Substitutions in a minibinder against Granulicatella acylphosphatase

The binder covers a patch of Granulicatella acylphosphatase built around a helix that displays neighboring phenylalanines among polar side chains. A glycine-rich loop leads into that helix, a loop bearing proline and tyrosine lies alongside, and strand residues border the site. All structures and effects on binding here are computational predictions, not measurements.

Target sequence: MITRQIRVWGRVQGVGFRFFTQQLAIQLEITGTVQNKMDGSVLAVAQGEPNAVNRFIERVKASTSPYGRVDRYEECSLMDAPLFTKFEII

Starting binder sequence: SFHKFIDKLGDEAAEFLEKKEKNPEKFLKKLFKEIVEFIKKDGNPEHGKILIFFARQIKIVFAKNYPDHEKVFKEFDKKLDELEKEVDELEKQ

Here is the predicted structure of the unmutated complex.
Amino acid sequence: MITRQIRVWGRVQGVGFRFFTQQLAIQLEITGTVQNKMDGSVLAVAQGEPNAVNRFIERVKASTSPYGRVDRYEECSLMDAPLFTKFEII
Amino acid sequence: SFHKFIDKLGDEAAEFLEKKEKNPEKFLKKLFKEIVEFIKKDGNPEHGKILIFFARQIKIVFAKNYPDHEKVFKEFDKKLDELEKEVDELEKQ
């Protein structure tokens, strides 16, 4: 079980990105969170099986929203992440 | 604004699914009404097209979560088809 973080910039707010990201996480059995940030970015934290988390991250990079567009991203692994029991929109 | 409205609709759909509410028909009727009202006030046919597409995506997710409600989703699609024709006519004007 691993935890990774990705922050995406682009046309990522106002396109249902958080909704589609949560649905993808549920499909892949990922827990964590997704939130809009004040700078216009979306921040996702994904916890689960390494292959599932990596697939989630790649799908987020390609935009989970059909009307979204990811122009830039930053990602990292989280060593001290809490245990997540579900995938929440916050 | 248009972008805040889309995110609001997504949040509402996500909450409905998380709570495992039992009546997707009532939710979809409310969603459709809100979309129609927004399109009439906003007046931008490009926004209307995007909202209709987004509503279809929500319906696809709902159909997976409520597989015994096929008639509800077919009726919703029919309403969206009718709304799409209205949006197309606005674009011509």

The 93-residue binder meets this surface with helices 1 and 3. Each mutant is made from the best design so far and compared with it.

1. Q: What happens with D7H+V61R? A: The pair is computed to be strongly unfavorable. In the starting binder, Asp7 on helix 1 hydrogen-bonds to the target's Asn36 and the backbone of Gly14 and Gly16, while Val61 on helix 3 rests against the target's Phe19 and Gln23. The mutant cannot be placed reliably. Losing a carboxylate suited to backbone NH groups could be responsible, as could bringing a charge to an aromatic surface.

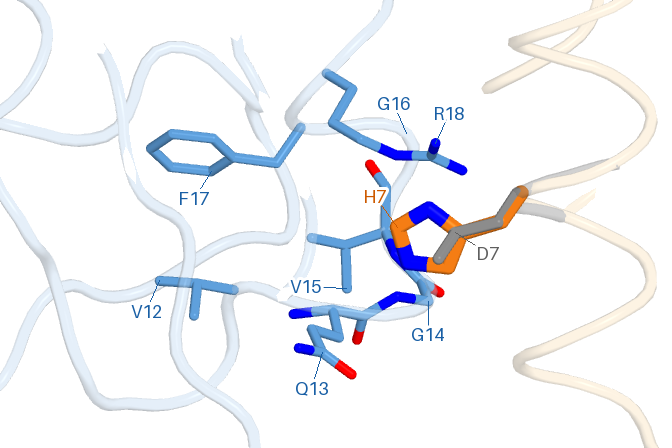
D7H, laid onto the earlier design's pose near target Gly14, Gly16 and Arg18, with the old side chain gray, the new one orange and the target's residues blue. Throughout, dashed lines are the polar contacts of just the one model drawn; the discussion ignores those that don't recur across predictions.

2. Q: How does D7W+E18Q fare? A: It too is computed to be strongly unfavorable, with no dependable binding pose. Tryptophan replaces the small, charged Asp7 with a bulky ring system. On the same helix, the binder's Glu18 hydrogen-bonds to target Gln22, which glutamine could in principle also do. Position 7 is therefore the likelier cause, though it is not tested alone.

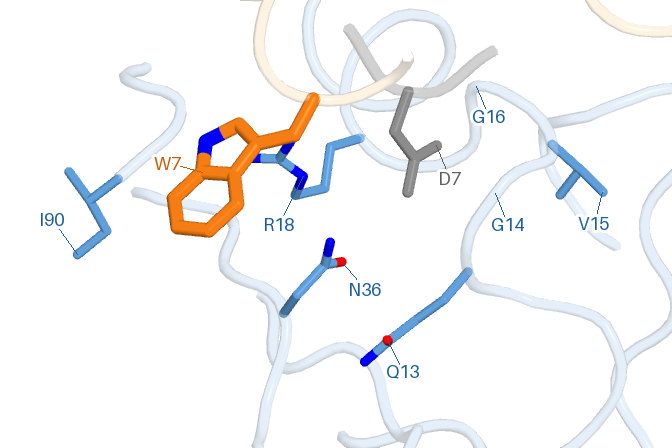
D7W beside target Gly14, Gly16, Arg18 and Asn36.

3. Q: What do L17V+F54Y do together? A: They are computed to be unfavorable. Leu17 on binder helix 1 leans on target Phe19, and the shorter valine loses that contact, as do the binder's Ala13 and Ala14. On helix 3, Tyr54 keeps the contacts of Phe54 with target Gly16 and Phe20 and adds Phe19. The binder's Glu18 trades target Gln22 for a salt bridge with Lys86. These gains apparently do not offset the thinner packing along helix 1.

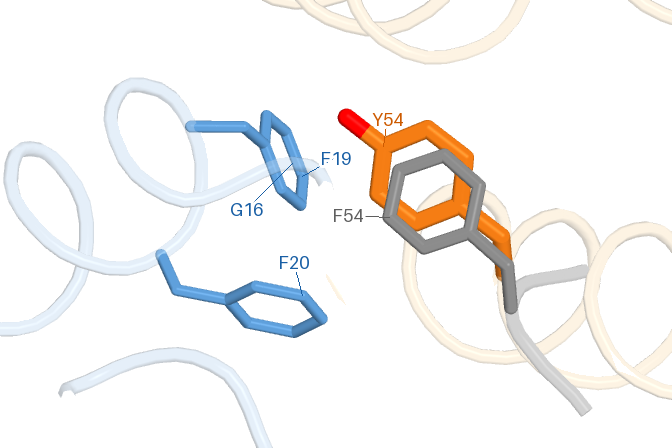
F54Y with target Gly16, Phe19 and Phe20.

4. Q: What about L17H on its own? A: This substitution is computed to be unfavorable. His17 leaves target Phe19 and only grazes Ile26, and the binder's Ala14 loses Phe19 as well. Leucine probably fits the edge of this aromatic patch better than a flat, polar imidazole does.

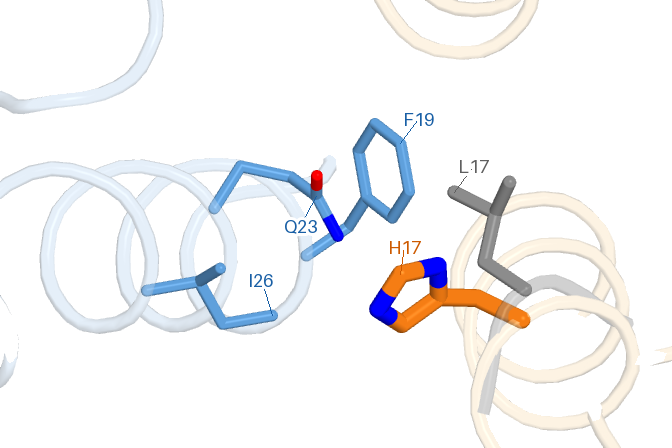
L17H with target Phe19, Gln23 and Ile26.

5. Q: Where does H3Y+K49Q leave the design? A: The effect is computed to be neutral, so the starting design stays. His3, near the start of binder helix 1, lies against target Gly14 and hydrogen-bonds to its backbone. Tyrosine keeps the packing without the bond, which suggests the bond is dispensable. Position 49 on helix 3 makes no lasting target contact as either lysine or glutamine.

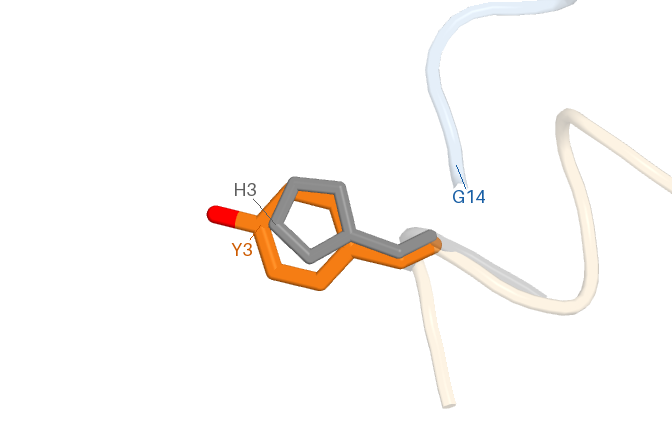
H3Y next to target Gly14.

6. Q: How does the interface respond to D7F+I50M? A: The change is computed to be strongly unfavorable, and the pose is again uncertain. Phenylalanine cannot make the hydrogen bonds of the binder's Asp7, while methionine keeps a hydrophobic side chain where Ile50 on helix 3 meets target Tyr67. Every mutant with a ring at position 7 has now fared badly. Each carries another substitution, but the pattern suggests that the target's glycine-rich loop prefers a carboxylate.

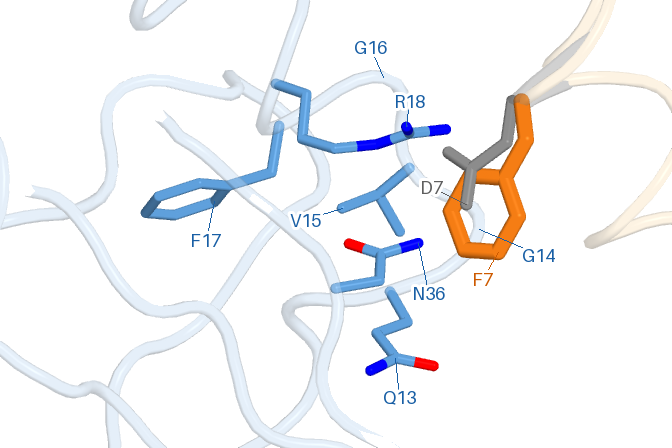
D7F, laid onto the earlier design's pose, near target Gly14, Gly16, Arg18 and Asn36.

7. Q: What comes of I50A+Q57K, both on helix 3? A: The pair is computed to be neutral and is not kept. Ala50 still reaches target Tyr67, so the bulk of isoleucine seems unnecessary. Lys57 preserves the contact of Gln57 with target Phe20 and adds Pro66, plausibly through the hydrocarbon part of its side chain.

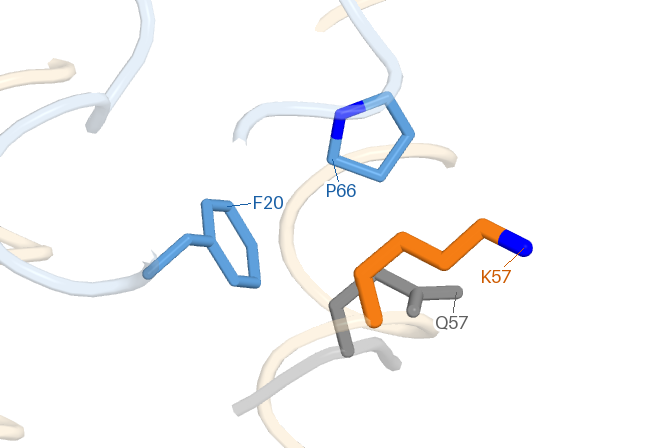
Q57K with target Phe20 and Pro66.

8. Q: And I6S+A14L, both on helix 1? A: This mutant is computed to be strongly unfavorable. Ile6 covers target Gly14 and Val15, whereas serine hydrogen-bonds to Gly14 but gives up Val15. Leu14 extends beyond the contact of Ala14 with target Phe19 to Gln22 and Ile89. Yet the binder's Ala13 and Leu17 lose Phe19, and Asp7 loses its bond to target Gly16. Leucine may wedge the helix away, serine may leave a hydrophobic gap, or both.

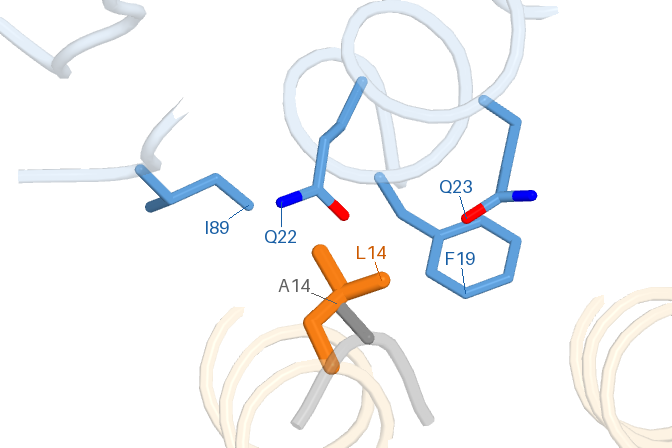
A14L among target Phe19, Gln22, Gln23 and Ile89.

9. Q: What is the effect of A14S? A: It is computed to be neutral, and alanine stays. The binder's Ser14 exchanges packing against target Phe19 for a hydrogen bond to Gln22. Binder Leu17 also loses Phe19, while Phe54 picks it up. A small side chain seems to fit here whether polar or not, and Leu17 can lose its contact without an overall penalty.

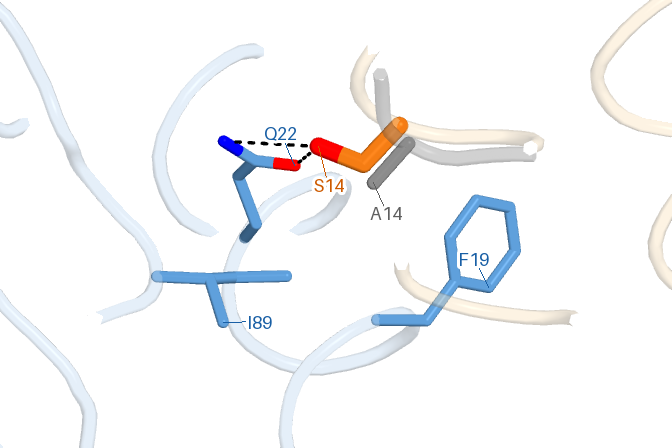
A14S with target Phe19, Gln22 and Ile89.

10. Q: How does F53R+R56K compare? A: The result is computed to be neutral, so neither substitution is adopted. On binder helix 3, Phe53 lies against target Pro66, whereas Arg53 makes a backbone hydrogen bond with Tyr67. Position 56 stays off the target. Binder Phe54 gains target Tyr67 as Ile50 loses it, and Leu17 loses Phe19. The gains and losses appear to balance.

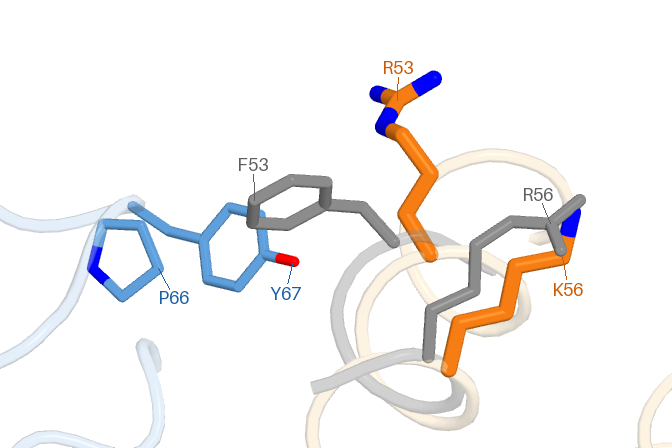
F53R+R56K near target Pro66 and Tyr67.

11. Q: What follows from G10F+Q57N? A: The pair is computed to be favorable and becomes the best design so far. Gly10 on binder helix 1 hardly reaches target Phe19, but phenylalanine packs against Gly16, Phe19 and Phe20. Asn57 keeps the Phe20 contact that glutamine had. Binder Phe54 moves from target Gly16 to Val15 and Tyr67, and Asp7 gives up its bonds to Gly16 and Asn36. Filling the space beside the target's aromatic rings is the likely benefit, though Phe10 is not tested alone.

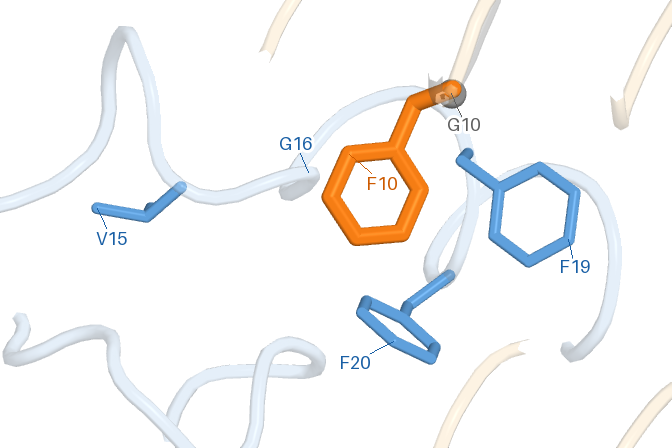
G10F with target Val15, Gly16, Phe19 and Phe20.

12. Q: On this new background, what does F2L+F54M do? A: It is computed to be neutral and is set aside. Position 2 on binder helix 1 has no persistent target contact before or after. Met54 touches target Val15 and Tyr67 just as Phe54 does, suggesting that a flexible hydrophobic chain can stand in for the ring.

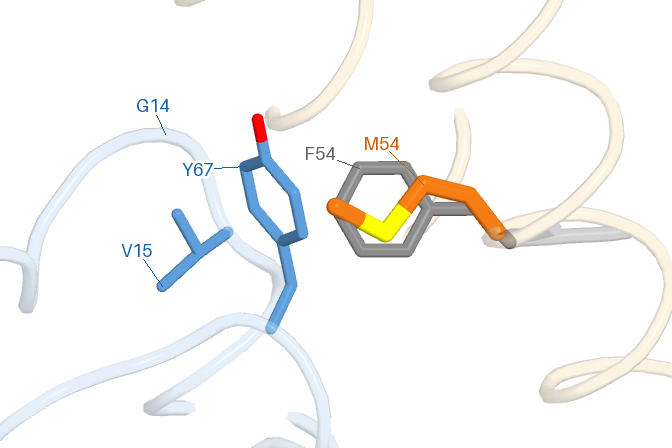
F54M with target Gly14, Val15 and Tyr67.

13. Q: What about N57L+V61L on helix 3? A: These substitutions are computed to be unfavorable. Leu57 adds target Pro66 to the Phe20 contact of asparagine. Leu61 keeps target Phe19 but loses the Gln23 contact of valine, and the binder's Ala13 slips off Phe19. Binder His3 and Asp7 regain hydrogen bonds to target Gly14 and Asn36, respectively. The leucines may fit the aromatic patch less snugly, but the contacts do not settle the cause.

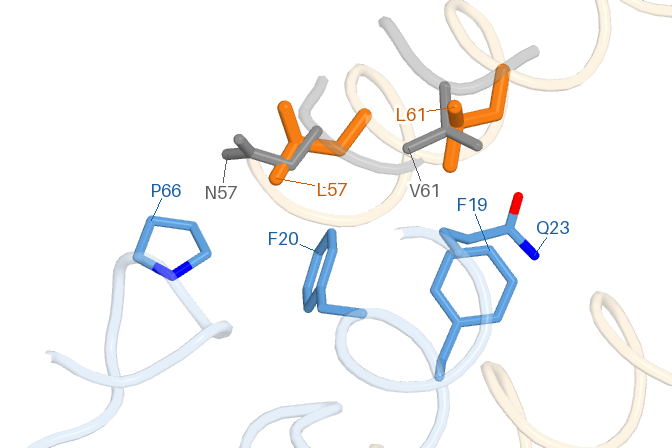
N57L+V61L with target Phe19, Phe20, Gln23 and Pro66.

14. Q: How does I6K+N57K turn out? A: It is computed to be strongly unfavorable. Lys6 keeps the contact of Ile6 with target Gly14 and adds a backbone hydrogen bond, Lys57 adds target Pro66 to Phe20, and binder Phe10 gains Val15. Those contacts do not explain the decline. Lys57 is tolerated in mutant 7, on a different background, so suspicion falls on position 6. A positive charge may be unwelcome beside a loop that suits a carboxylate.

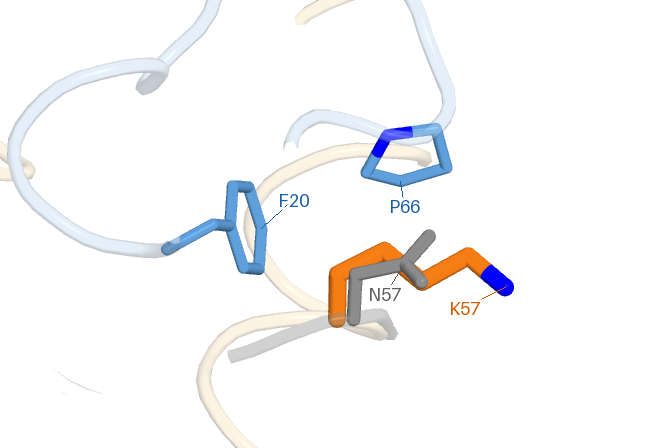
N57K with target Phe20 and Pro66.

15. Q: What happens with D7E+E18G? A: The pair is computed to be neutral and is not carried forward. In the best design so far, Asp7 forms a salt bridge with target Arg18. Glu7 keeps it and also packs against and hydrogen-bonds to target Gly14, which binder Ile6 no longer touches. The binder's Gly18 forfeits the bond to target Gln22. Either acid seems acceptable at position 7, in contrast to the rings.

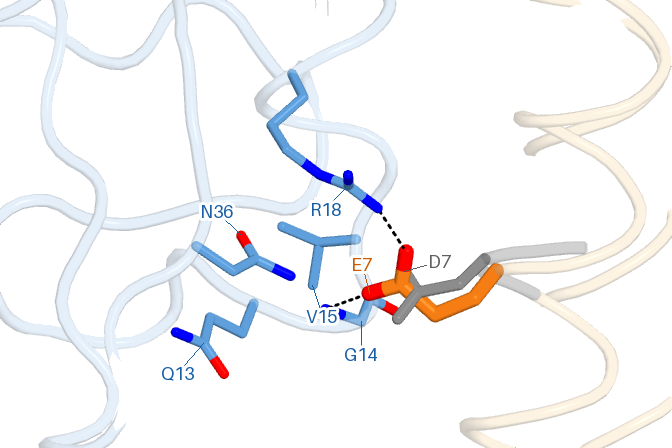
D7E with target Gly14, Val15, Arg18 and Asn36.

16. Q: Where does F54M+N65Y lead? A: This combination is computed to be favorable and is now the best design so far. Met54 again preserves the contacts with target Val15 and Tyr67. Farther along binder helix 3, Asn65 only brushes target Gln23, whereas tyrosine both packs against it and hydrogen-bonds to it. Since F54M is part of neutral mutant 12, the longer reach of Tyr65 is the more probable source of the gain.

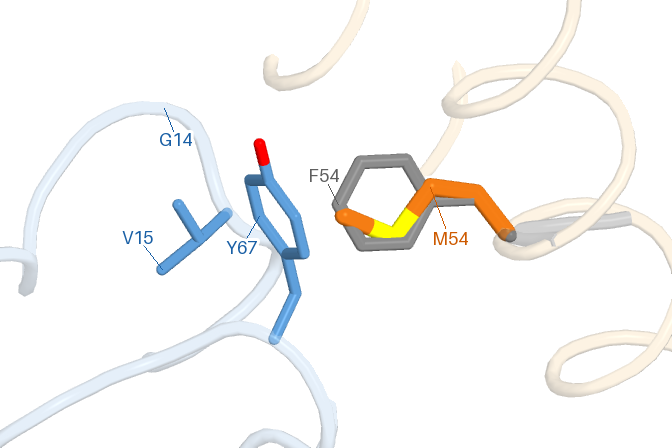
F54M beside target Gly14, Val15 and Tyr67.

17. Q: What does I58M do by itself? A: It is computed to be favorable and is kept. Ile58 on binder helix 3, which initially touches target Phe19, has no stable target contact by this stage, and methionine only skims Phe20. Elsewhere, binder Met54 gains target Phe20, and Asp7 recovers its packing on Gly14 and its bond to Asn36. The benefit may be indirect, with a flexible side chain letting the helices settle.

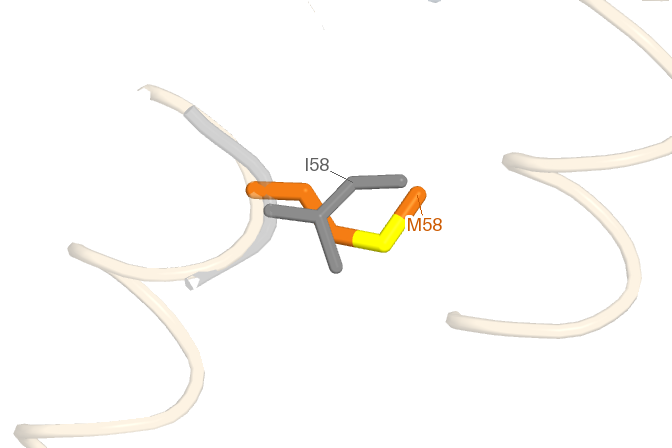
I58M, with no target residue close enough to be drawn.

18. Q: How does A14G+M54P fare? A: The mutant is computed to be strongly unfavorable. The binder's Gly14 lacks the methyl group that meets target Phe19, and Pro54 keeps target Tyr67 but loses Phe20. Binder Asn57 gains a hydrogen bond to Tyr67, but Ile50 and Phe53 lose target Tyr67 and Pro66, respectively, and Asp7 loses its salt bridge with Arg18. Both glycine and proline tend to destabilize helices, which could explain such widespread losses.

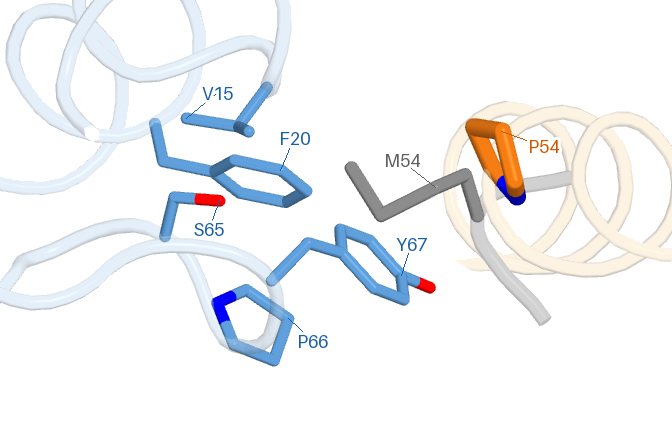
M54P with target Val15, Phe20, Pro66 and Tyr67.

The best design overall is mutant 17, carrying G10F+F54M+Q57N+I58M+N65Y. It is computed to be far more favorable than the start, and its interface is predicted with confidence.

Final binder sequence: SFHKFIDKLFDEAAEFLEKKEKNPEKFLKKLFKEIVEFIKKDGNPEHGKILIFMARNMKIVFAKYYPDHEKVFKEFDKKLDELEKEVDELEKQ

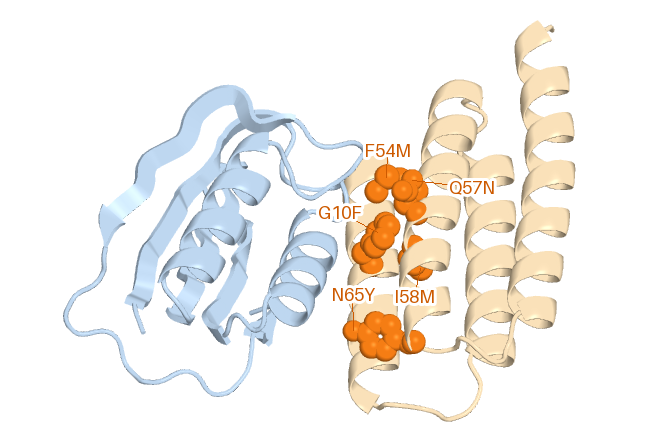
The final complex, with the target pale blue, the binder pale orange and the side chains that differ from the start as orange spheres.

What does this target want from a binder? The predictions favor hydrophobic cover for its Phe19 and Phe20: an aromatic ring at binder position 10, leucine at 17, methionine or phenylalanine at 54, and valine at 61, with a small alanine or serine at 14 and methionine in support at 58. At the target's glycine-rich loop and Arg18, they favor an acid at binder position 7 beside a hydrophobic Ile6. Asp11 also pairs with Arg18, though it is never varied. Tyrosine at binder position 65 suits target Gln23, while positions 3, 18, 50 and 53 appear more forgiving.

The predictions argue against histidine at binder position 17. From paired substitutions, and so less firmly, they also discourage rings at 7, polar side chains at 6, extra bulk at 14 or 61, and helix-weakening residues at 14 and 54.